An aspartate on an exposed loop marked the middle of this site on a sugar phosphate isomerase/epimerase from Pseudomonadota, the target of a 93-residue minibinder.

Target sequence: MKKSYPLSFQMFSARDTVPLKTQLAELAKLGYENVEPFGALYADPIEFRKELDANGLSALSGHFDLSMLEADTEKAIHIANTLGIEIVIAPWLDPSLRPTDANGWKALGARLAVLQKKFAKAGLTFAWHTHDFEFIRLPDGSFPVEHIFEGNSVGLELDVAWVIRAAADPLVWLEKYSDRLVAVHVKDIAPQGQNLEQDGWADLGVGVVDWKRIWPVVNRAEPRVAVLEHDRPGDWIRFAKNSAAAFRALVSE

Starting binder: MSIKNPELREEIRELMREIVKEQYENIRNMMEYLPGYYEEILKKQFDGVYKQLKYQLKKKGFEDEAFTPEDKKELYKMFRELVAEFMKEDEKQ

Predicted structure:
């Protein structure tokens, strides 16, 4: 059975560019069907939903600051319900807050488990989005990611290119957490020394990540959404267009 | 504790060898995924190896003293040498 994935855009890739209306209209013109918004866009959820509807766009997943989720979970639930978000995602832990041992990371896992239960009661999926730091070994040889997901039902949004940036094998981690993989970020990495003004990221299909090898493993895990992102594209429309074409080619094979 | 001490240096090398042995397959696979990023992969992998090495030294009764930045550079050189040794052994198979 072949899974179908709506063409999905992480709106962080268009931050600092043009007004929201223009972003959504351009994405719709390029054939995008879904967006993943983030905290800066939640000031007026009713107006945002109106703009999504006007452009035929869904918002199946959304990034929310962990501090906001813990401080006012009911507000996050209301934002999610207003926008149609099904997967509420915490994407980041400030470097100054990152534990240095296994017990500290288990404590984060316990905090996320509390959130997961609250969101599940509201009919929503809660997930953690990973970067590189969760895949760097602790002094005892274990990984932060292992402690975060120990003994709980917290979902995973795996950013495959960030796993690679951690010098960790994405196939190993995709297989290990296939049962909780609710979303993936699909990104590419430029050849060494290129795109330095873009922090070394690339449009999907232009970089060196072997997505043809990686995608079958992602697809087998059946995440609910696969989201295109470039953390610093400069020309976000170029990124959106190139990555849409590359993603369509990738999933049709 | 000084990395210039030959007996301590040899003990450190053997501890690091055991750590690298367990991680070598990952290092090799990452070279395939990210062509041209050899040095970046090694530096990132070394971050974990360095932490594990300090942990293992503490367990063996060595004092919990921080290595100097110069010591860390020498440890990184040692790490690269060990990875190269595993690559040579891998090629024989």
């Amino acid at each position: 059975m072949k899974k179908s994935y709506p063409l999905s855009f992480q709106m962080f890739s268009a931050r600092d560019t043009v007004p929201l209306k223009t972003q959504l209209a351009e994405l719709a013109k390029l054939g995008y069907e879904n967006v993943e918004p983030f905290g800066a866009l939640y000031a007026d959820p009713i107006e945002f939903r109106k703009e999504l509807d006007a452009n035929g766009l869904s918002a199946l997943s959304g990034h929310f600051d962990l501090s906001m989720l813990e401080a006012d979970t009911e507000k996050a639930i209301h934002i999610a319900n207003t926008l149609g978000i099904e997967i509420v995602i915490a994407p980041w832990l400030d470097p100054s807050l990152r534990p240095t041992d296994a017990n500290g990371w288990k404590a984060l896992g316990a905090r996320l488990a509390v959130l997961q239960k609250k969101f599940a009661k509201a009919g929503l999926t809660f997930a953690w989005h990973t970067h590189d730091f969760e895949f760097i070994r602790l002094p005892d040889g274990s990984f932060p990611v292992e402690h975060i997901f120990e003994g709980n039902s917290v979902g995973l949004e795996l950013d495959v290119a960030w796993v690679i940036r951690a010098a960790a094998d994405p196939l190993v981690w995709l297989e290990k957490y296939s049962d909780r993989l609710v979303a993936v970020h699909v990104k590419d990495i430029a050849p060494q020394g290129q795109n330095l003004e873009q922090d070394g990221w690339a449009d999907l299909g232009v970089g060196v990540v072997d997505w043809k090898r990686i995608w079958p493993v992602v697809n087998r895990a059946e995440p609910r959404v696969a989201v295109l992102e470039h953390d610093r594209p400069g020309d976000w429309i170029r990124f959106a267009k190139n990555s849409a074409a590359a993603f369509r080619a990738l999933v049709s094979e | 504790m000084s990395i210039k001490n030959p007996e301590l240096r040899e003990e450190i090398r053997e501890l690091m060898r055991e750590i690298v042995k367990e991680q070598y397959e990952n290092i090799r696979n990452m070279m395939e995924y990210l062509p041209g990023y050899y040095e970046e992969i090694l530096k990132k992998q070394f971050d974990g190896v360095y932490k594990q090495l300090k942990y293992q030294l503490k367990k063996k009764g060595f004092e919990d003293e921080a290595f100097t930045p110069e010591d860390k550079k020498e440890l990184y050189k040692m790490f690269r040498e060990l990875v190269a040794e595993f690559m040579k052994e891998d090629e024989k198979q």

That aspartate, D169, faced the binder's first helix, with nonpolar target residues such as I164, A167 and P170 around it and R213 nearby. The second helix reached the target loop from R137 to G141. All structures and changes in binding described here were predicted by computation, and none was measured.

## Round 1

With K44→L/K51→Y in place, predicted binding was weaker than for the starting design. In the binder's second helix, K44 had formed a salt bridge with target D132 and rested against A166 and A167; uncharged leucine kept only A167. Tyrosine at 51 hardly reached target P139, where lysine had lain. Binder E40 gained a hydrogen bond to target Q192. Losing the salt bridge was a plausible cost, but neither edit was tested alone.

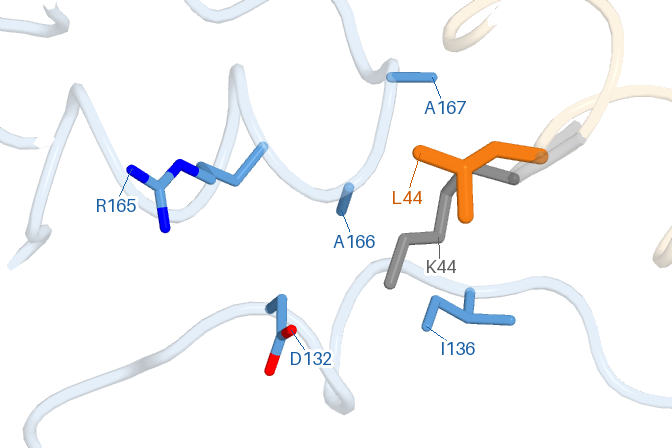
K44→L near target D132, A166 and A167, with the old side chain gray, the new one orange and target residues blue. Only one of the repeated predictions is pictured each time, with dashes for its possible hydrogen bonds; the text follows the consensus of the predictions, so the two can differ.

## Round 2

Under K51→V/Q52→F, modelled binding went down sharply. Valine preserved the contact with target P139, while phenylalanine stayed against R137 and G141 but exchanged P139 for D140. Binder M30 also lost touch with target D169. A bulky ring may have suited this charged loop poorly, though valine, which favors helices less than lysine does, could also have contributed.

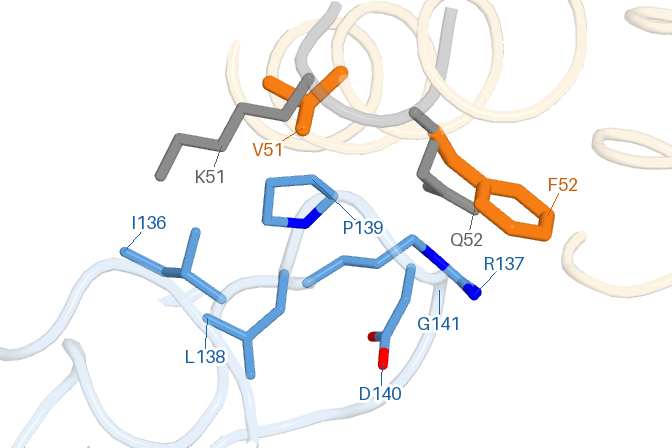
Q52→F and K51→V beside the target loop from I136 to G141.

## Round 3

Variant M30→V behaved in the prediction as a binder equivalent to the starting design. The shorter first-helix side chain gave up target I164 but still met A167, A168 and D169. Binder L34 picked up target V208, perhaps compensating.

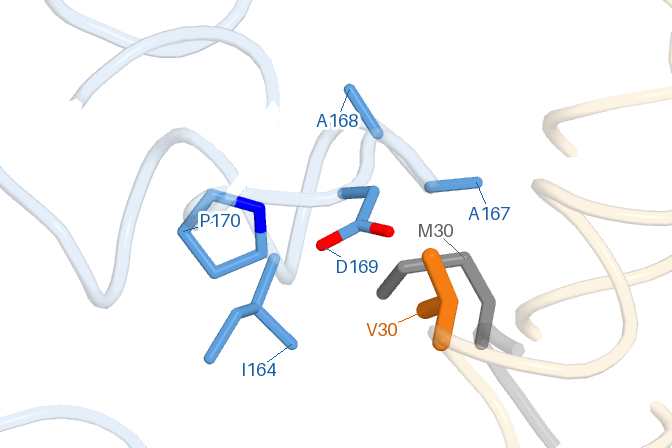
M30→V among target I164, A167, A168 and D169.

## Round 4

The computed binding outcome for E32→A, compared with the starting design, was a wash. Alanine removed a salt bridge from the first helix to target R213. Binder N29 also lost its hydrogen bond to target D169, and binder Y33 its contact with L171. The bridge apparently added little, as often happens when water competes for the charges.

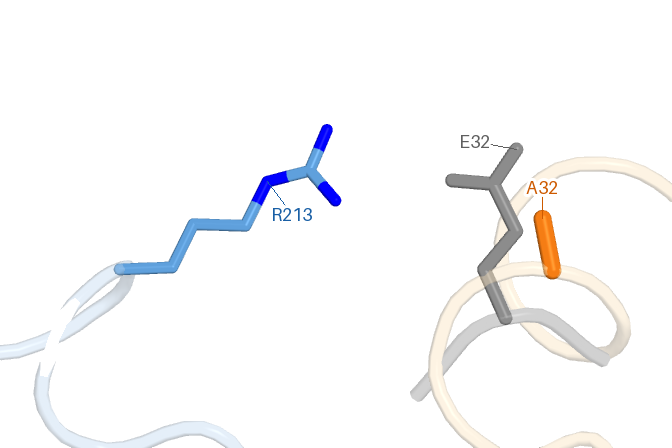
E32→A opposite target R213.

## Round 5

The sequence containing Q23→Y was predicted to bind with essentially unchanged tightness. Glutamine and tyrosine at this first-helix position both leaned against target R137, and the ring found no additional partner.

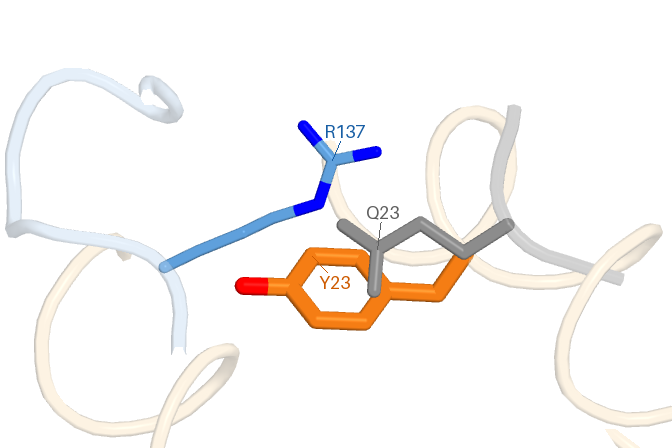
Q23→Y beside target R137.

## Round 6

With Q23→G/Q45→V in place, expected binding was about the same as for the starting design, still the best design so far. Glycine abandoned target R137, while second-helix position 45 only grazed target A167 before and after. The R137 contact looked dispensable, unless the edits offset each other.

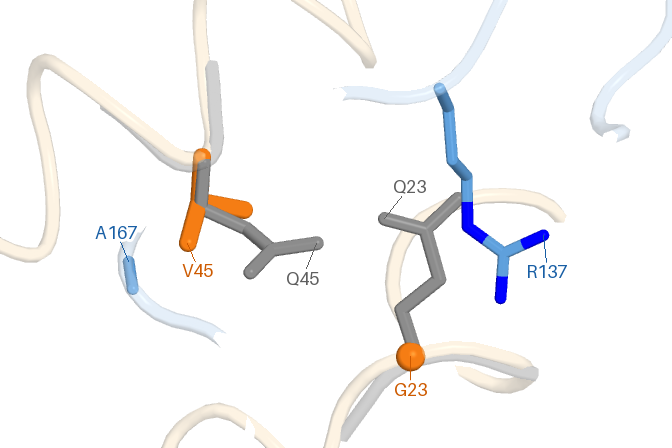
Q45→V and Q23→G with target A167 and R137.

## Round 7

With E32→K/Q45→T, predicted binding went up, and both edits were carried forward. Lysine lost the salt bridge to target R213 and found no steady partner; threonine, like glutamine, merely brushed target A167. Binder K44 gained contact with target R165, while binder N29 lost its hydrogen bond to D169. These contacts did not explain the gain, and neither edit could be credited alone.

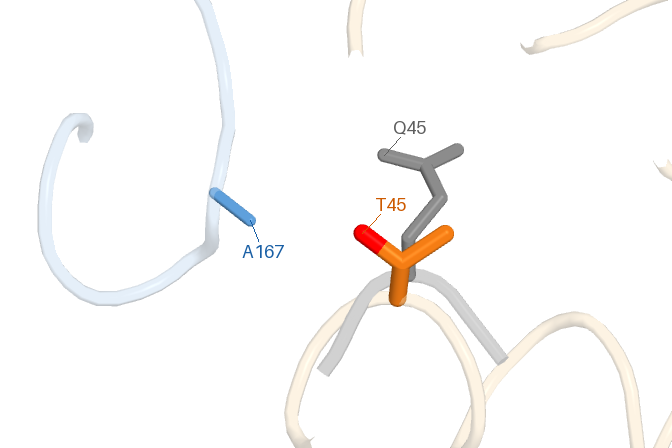
Q45→T near target A167.

## Round 8

Variant Y33→L was modelled as an improved binder over the best design so far, and the edit was kept. In the round 7 design, this first-helix tyrosine had lain against target R213 and hydrogen-bonded to it. Leucine instead settled against target P170 and I214, suggesting that a compact hydrophobic side chain fitted this nonpolar patch better.

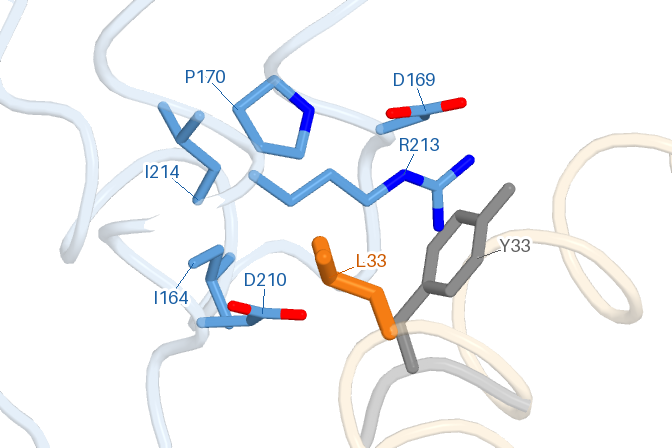
Y33→L among target P170, R213 and I214.

## Round 9

For Q23→K, the predicted binding outcome against the best design so far was a large loss. Where glutamine had rested on target R137, lysine put a positive charge beside another. Binder loop residue Y37 also lost target P191 and its hydrogen bond to the A190 backbone, although binder L33 gained R213. Since tyrosine and glycine had been tolerated at 23, charge repulsion was the likely cause.

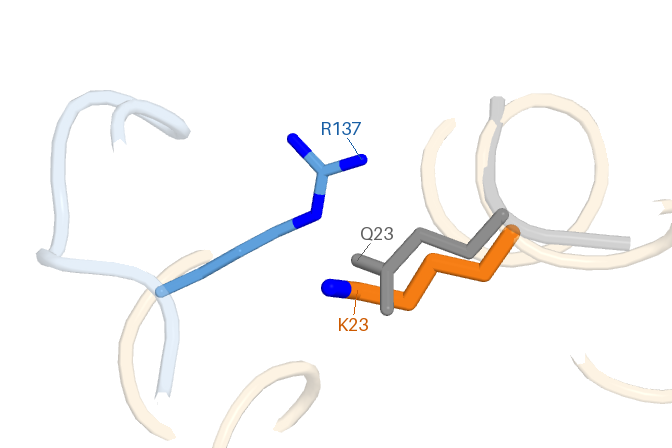
Q23→K next to target R137.

## Round 10

The sequence containing E40→M was computed to bind about as tightly as the best design so far. This second-helix position skimmed target Q192 as glutamate, and I164 and R165 as methionine, probably burying too little surface either way to matter.

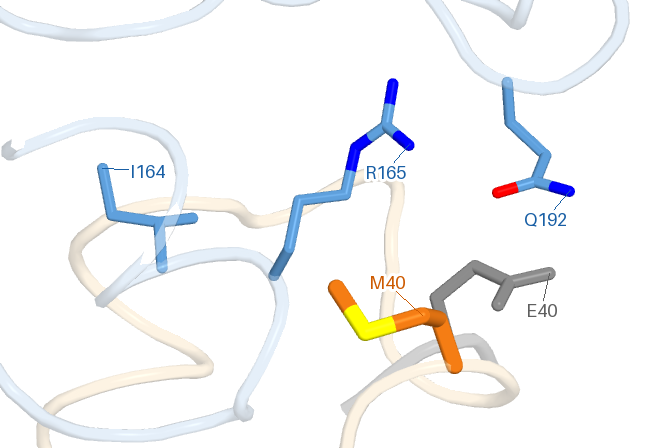
E40→M near target I164, R165 and Q192.

## Round 11

With M30→V in place, now alongside the edits from rounds 7 and 8, predicted binding was stronger than for the best design so far, and valine was retained. It again released target I164 while holding A167, A168 and D169. This time binder L33 gained a backbone-to-backbone hydrogen bond with target D210 and contact with R213, and binder N29 recovered its bond to D169. Binder L34 and Q52 lost target V208 and P139, respectively.

The same edit had been neutral in round 3. Perhaps the smaller side chain let the helix settle more closely only once its neighbors had changed.

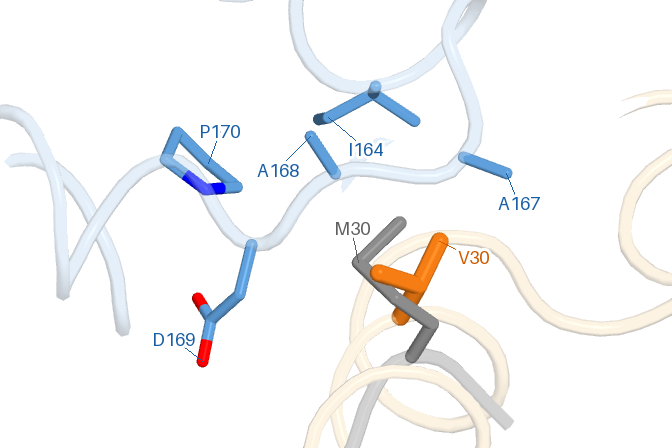
M30→V with target I164 and the stretch from A167 to P170.

## Round 12

Under K51→G/Q52→M, modelled binding stayed put relative to the best design so far. Glycine surrendered most of lysine's contact with target P139. Methionine reached target R137, P139 and G141, where glutamine had met only G141, so a loss and a gain might have cancelled.

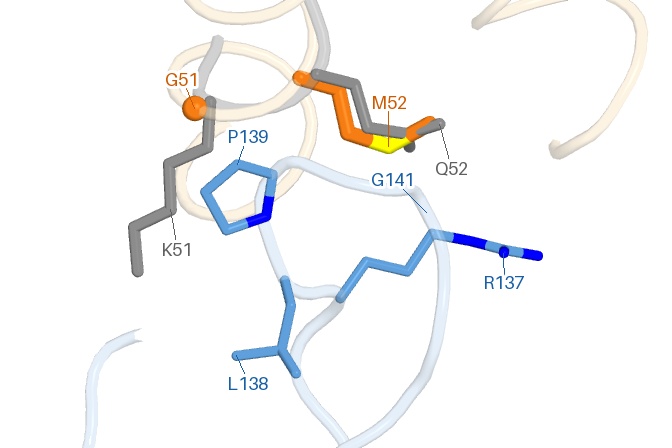
Q52→M and K51→G beside target R137, P139 and G141.

## Round 13

Variant Q52→M, on its own, was predicted to be equivalent to the best design so far. Methionine again added target R137 and P139 to the G141 contact, without evident benefit. This argued against cancellation in round 12 and suggested that the binder's K51 side chain contributed little, at least beside methionine.

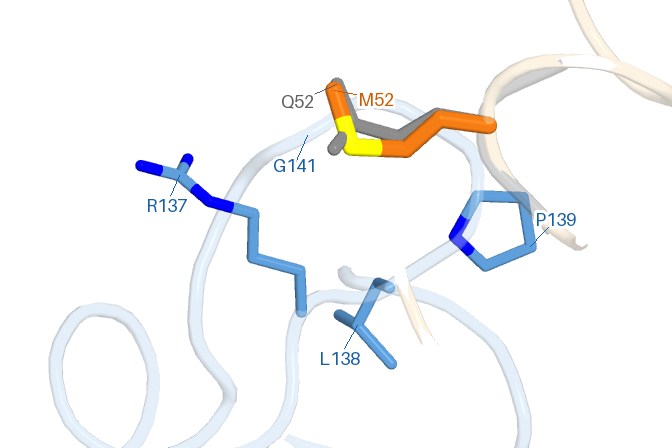
Q52→M beside target R137, P139 and G141.

## Round 14

The computed binding outcome for L33→F/Y55→Q, set against the best design so far, was a loss. Phenylalanine added target I164 and L171 but lost the backbone hydrogen bond to D210. In the second helix, glutamine at 55 kept target P139 and bonded to its backbone but gave up D140; binder Q52 regained P139. An overly large ring at 33 would agree with round 8, although removing Y55 could equally have been responsible.

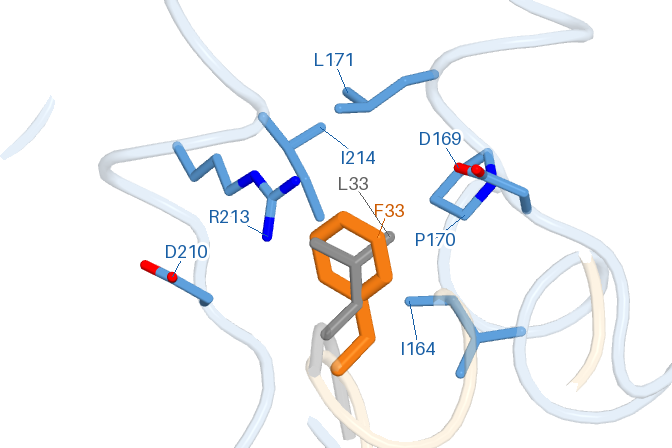
L33→F among target I164, P170, L171, D210, R213 and I214.

## Round 15

The sequence containing T68→S was expected to bind about as tightly as the best design so far. Neither side chain at this binder loop position made lasting contact with the target.

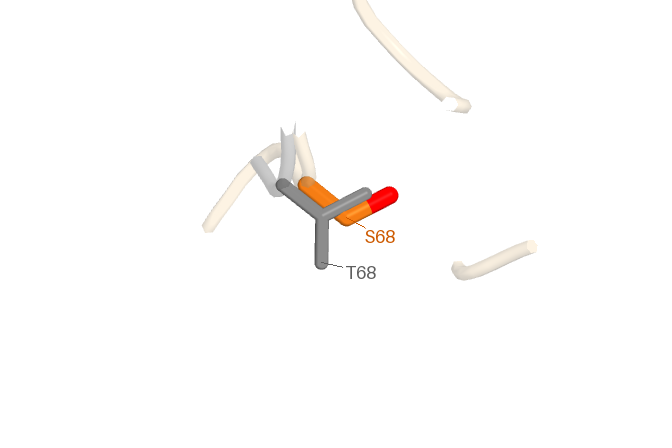
T68→S, with no target residue close enough to be drawn.

## Round 16

With E65→A in place, predicted binding was about the same as for the best design so far. This loop position had no steady target partner with or without its charge, and a new contact between binder L34 and target V209 made no apparent difference.

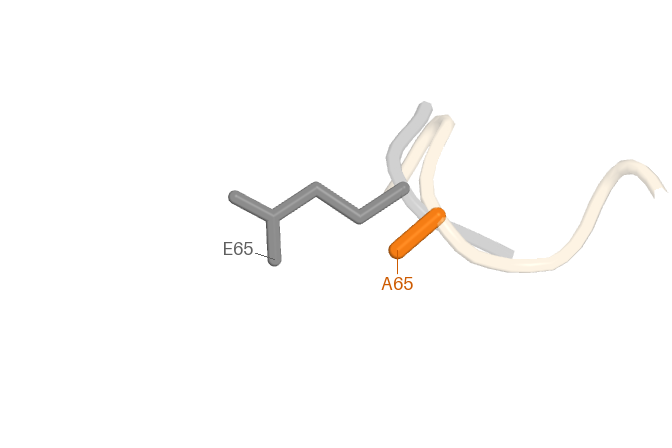
E65→A, with no target residue near enough to appear.

## What the predictions favored

The best design overall came from round 11. It carried M30→V/E32→K/Y33→L/Q45→T and was predicted to bind far better than the starting design, with a confidently modelled interface.

Final binder: MSIKNPELREEIRELMREIVKEQYENIRNVMKLLPGYYEEILKKTFDGVYKQLKYQLKKKGFEDEAFTPEDKKELYKMFRELVAEFMKEDEKQ

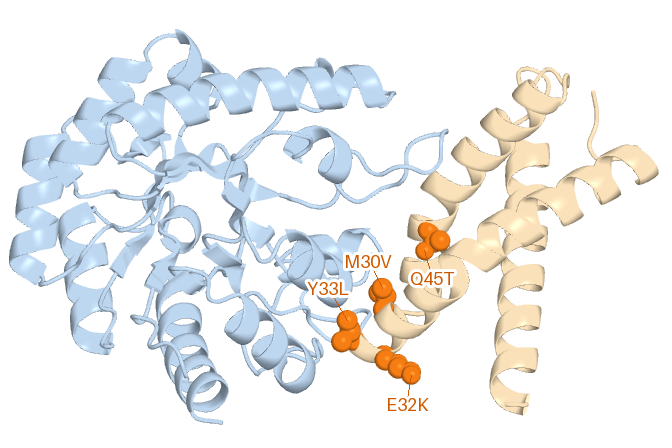
The whole final complex, with the target pale blue, the binder pale orange and side chains that differ from the start as orange spheres.

The predictions favored compact hydrophobic side chains on the binder's first helix: leucine at 33 against target P170 and I214 and, with the other retained edits present, valine at 30 over A167 to D169. Lysine at 32 and threonine at 45 were favored as a pair, for unclear reasons.

Binder N26 and N29 supplied hydrogen bonds around target D169, while binder L34, P35 and Y37 covered target I164, V208 and I189 to Q192; none of these positions was varied. On the second helix, the predictions favored keeping positive K44 opposite target D132 and aromatic Y55 over P139 and D140, though each was changed only alongside another edit.

The clearest thing to avoid was a positive charge at binder position 23, beside target R137. The K51→V/Q52→F pair was also strongly disfavored, and designs with an aromatic ring at 33 fared worse than those with leucine. Extra contact alone, as with methionine at 52, did not improve predicted binding.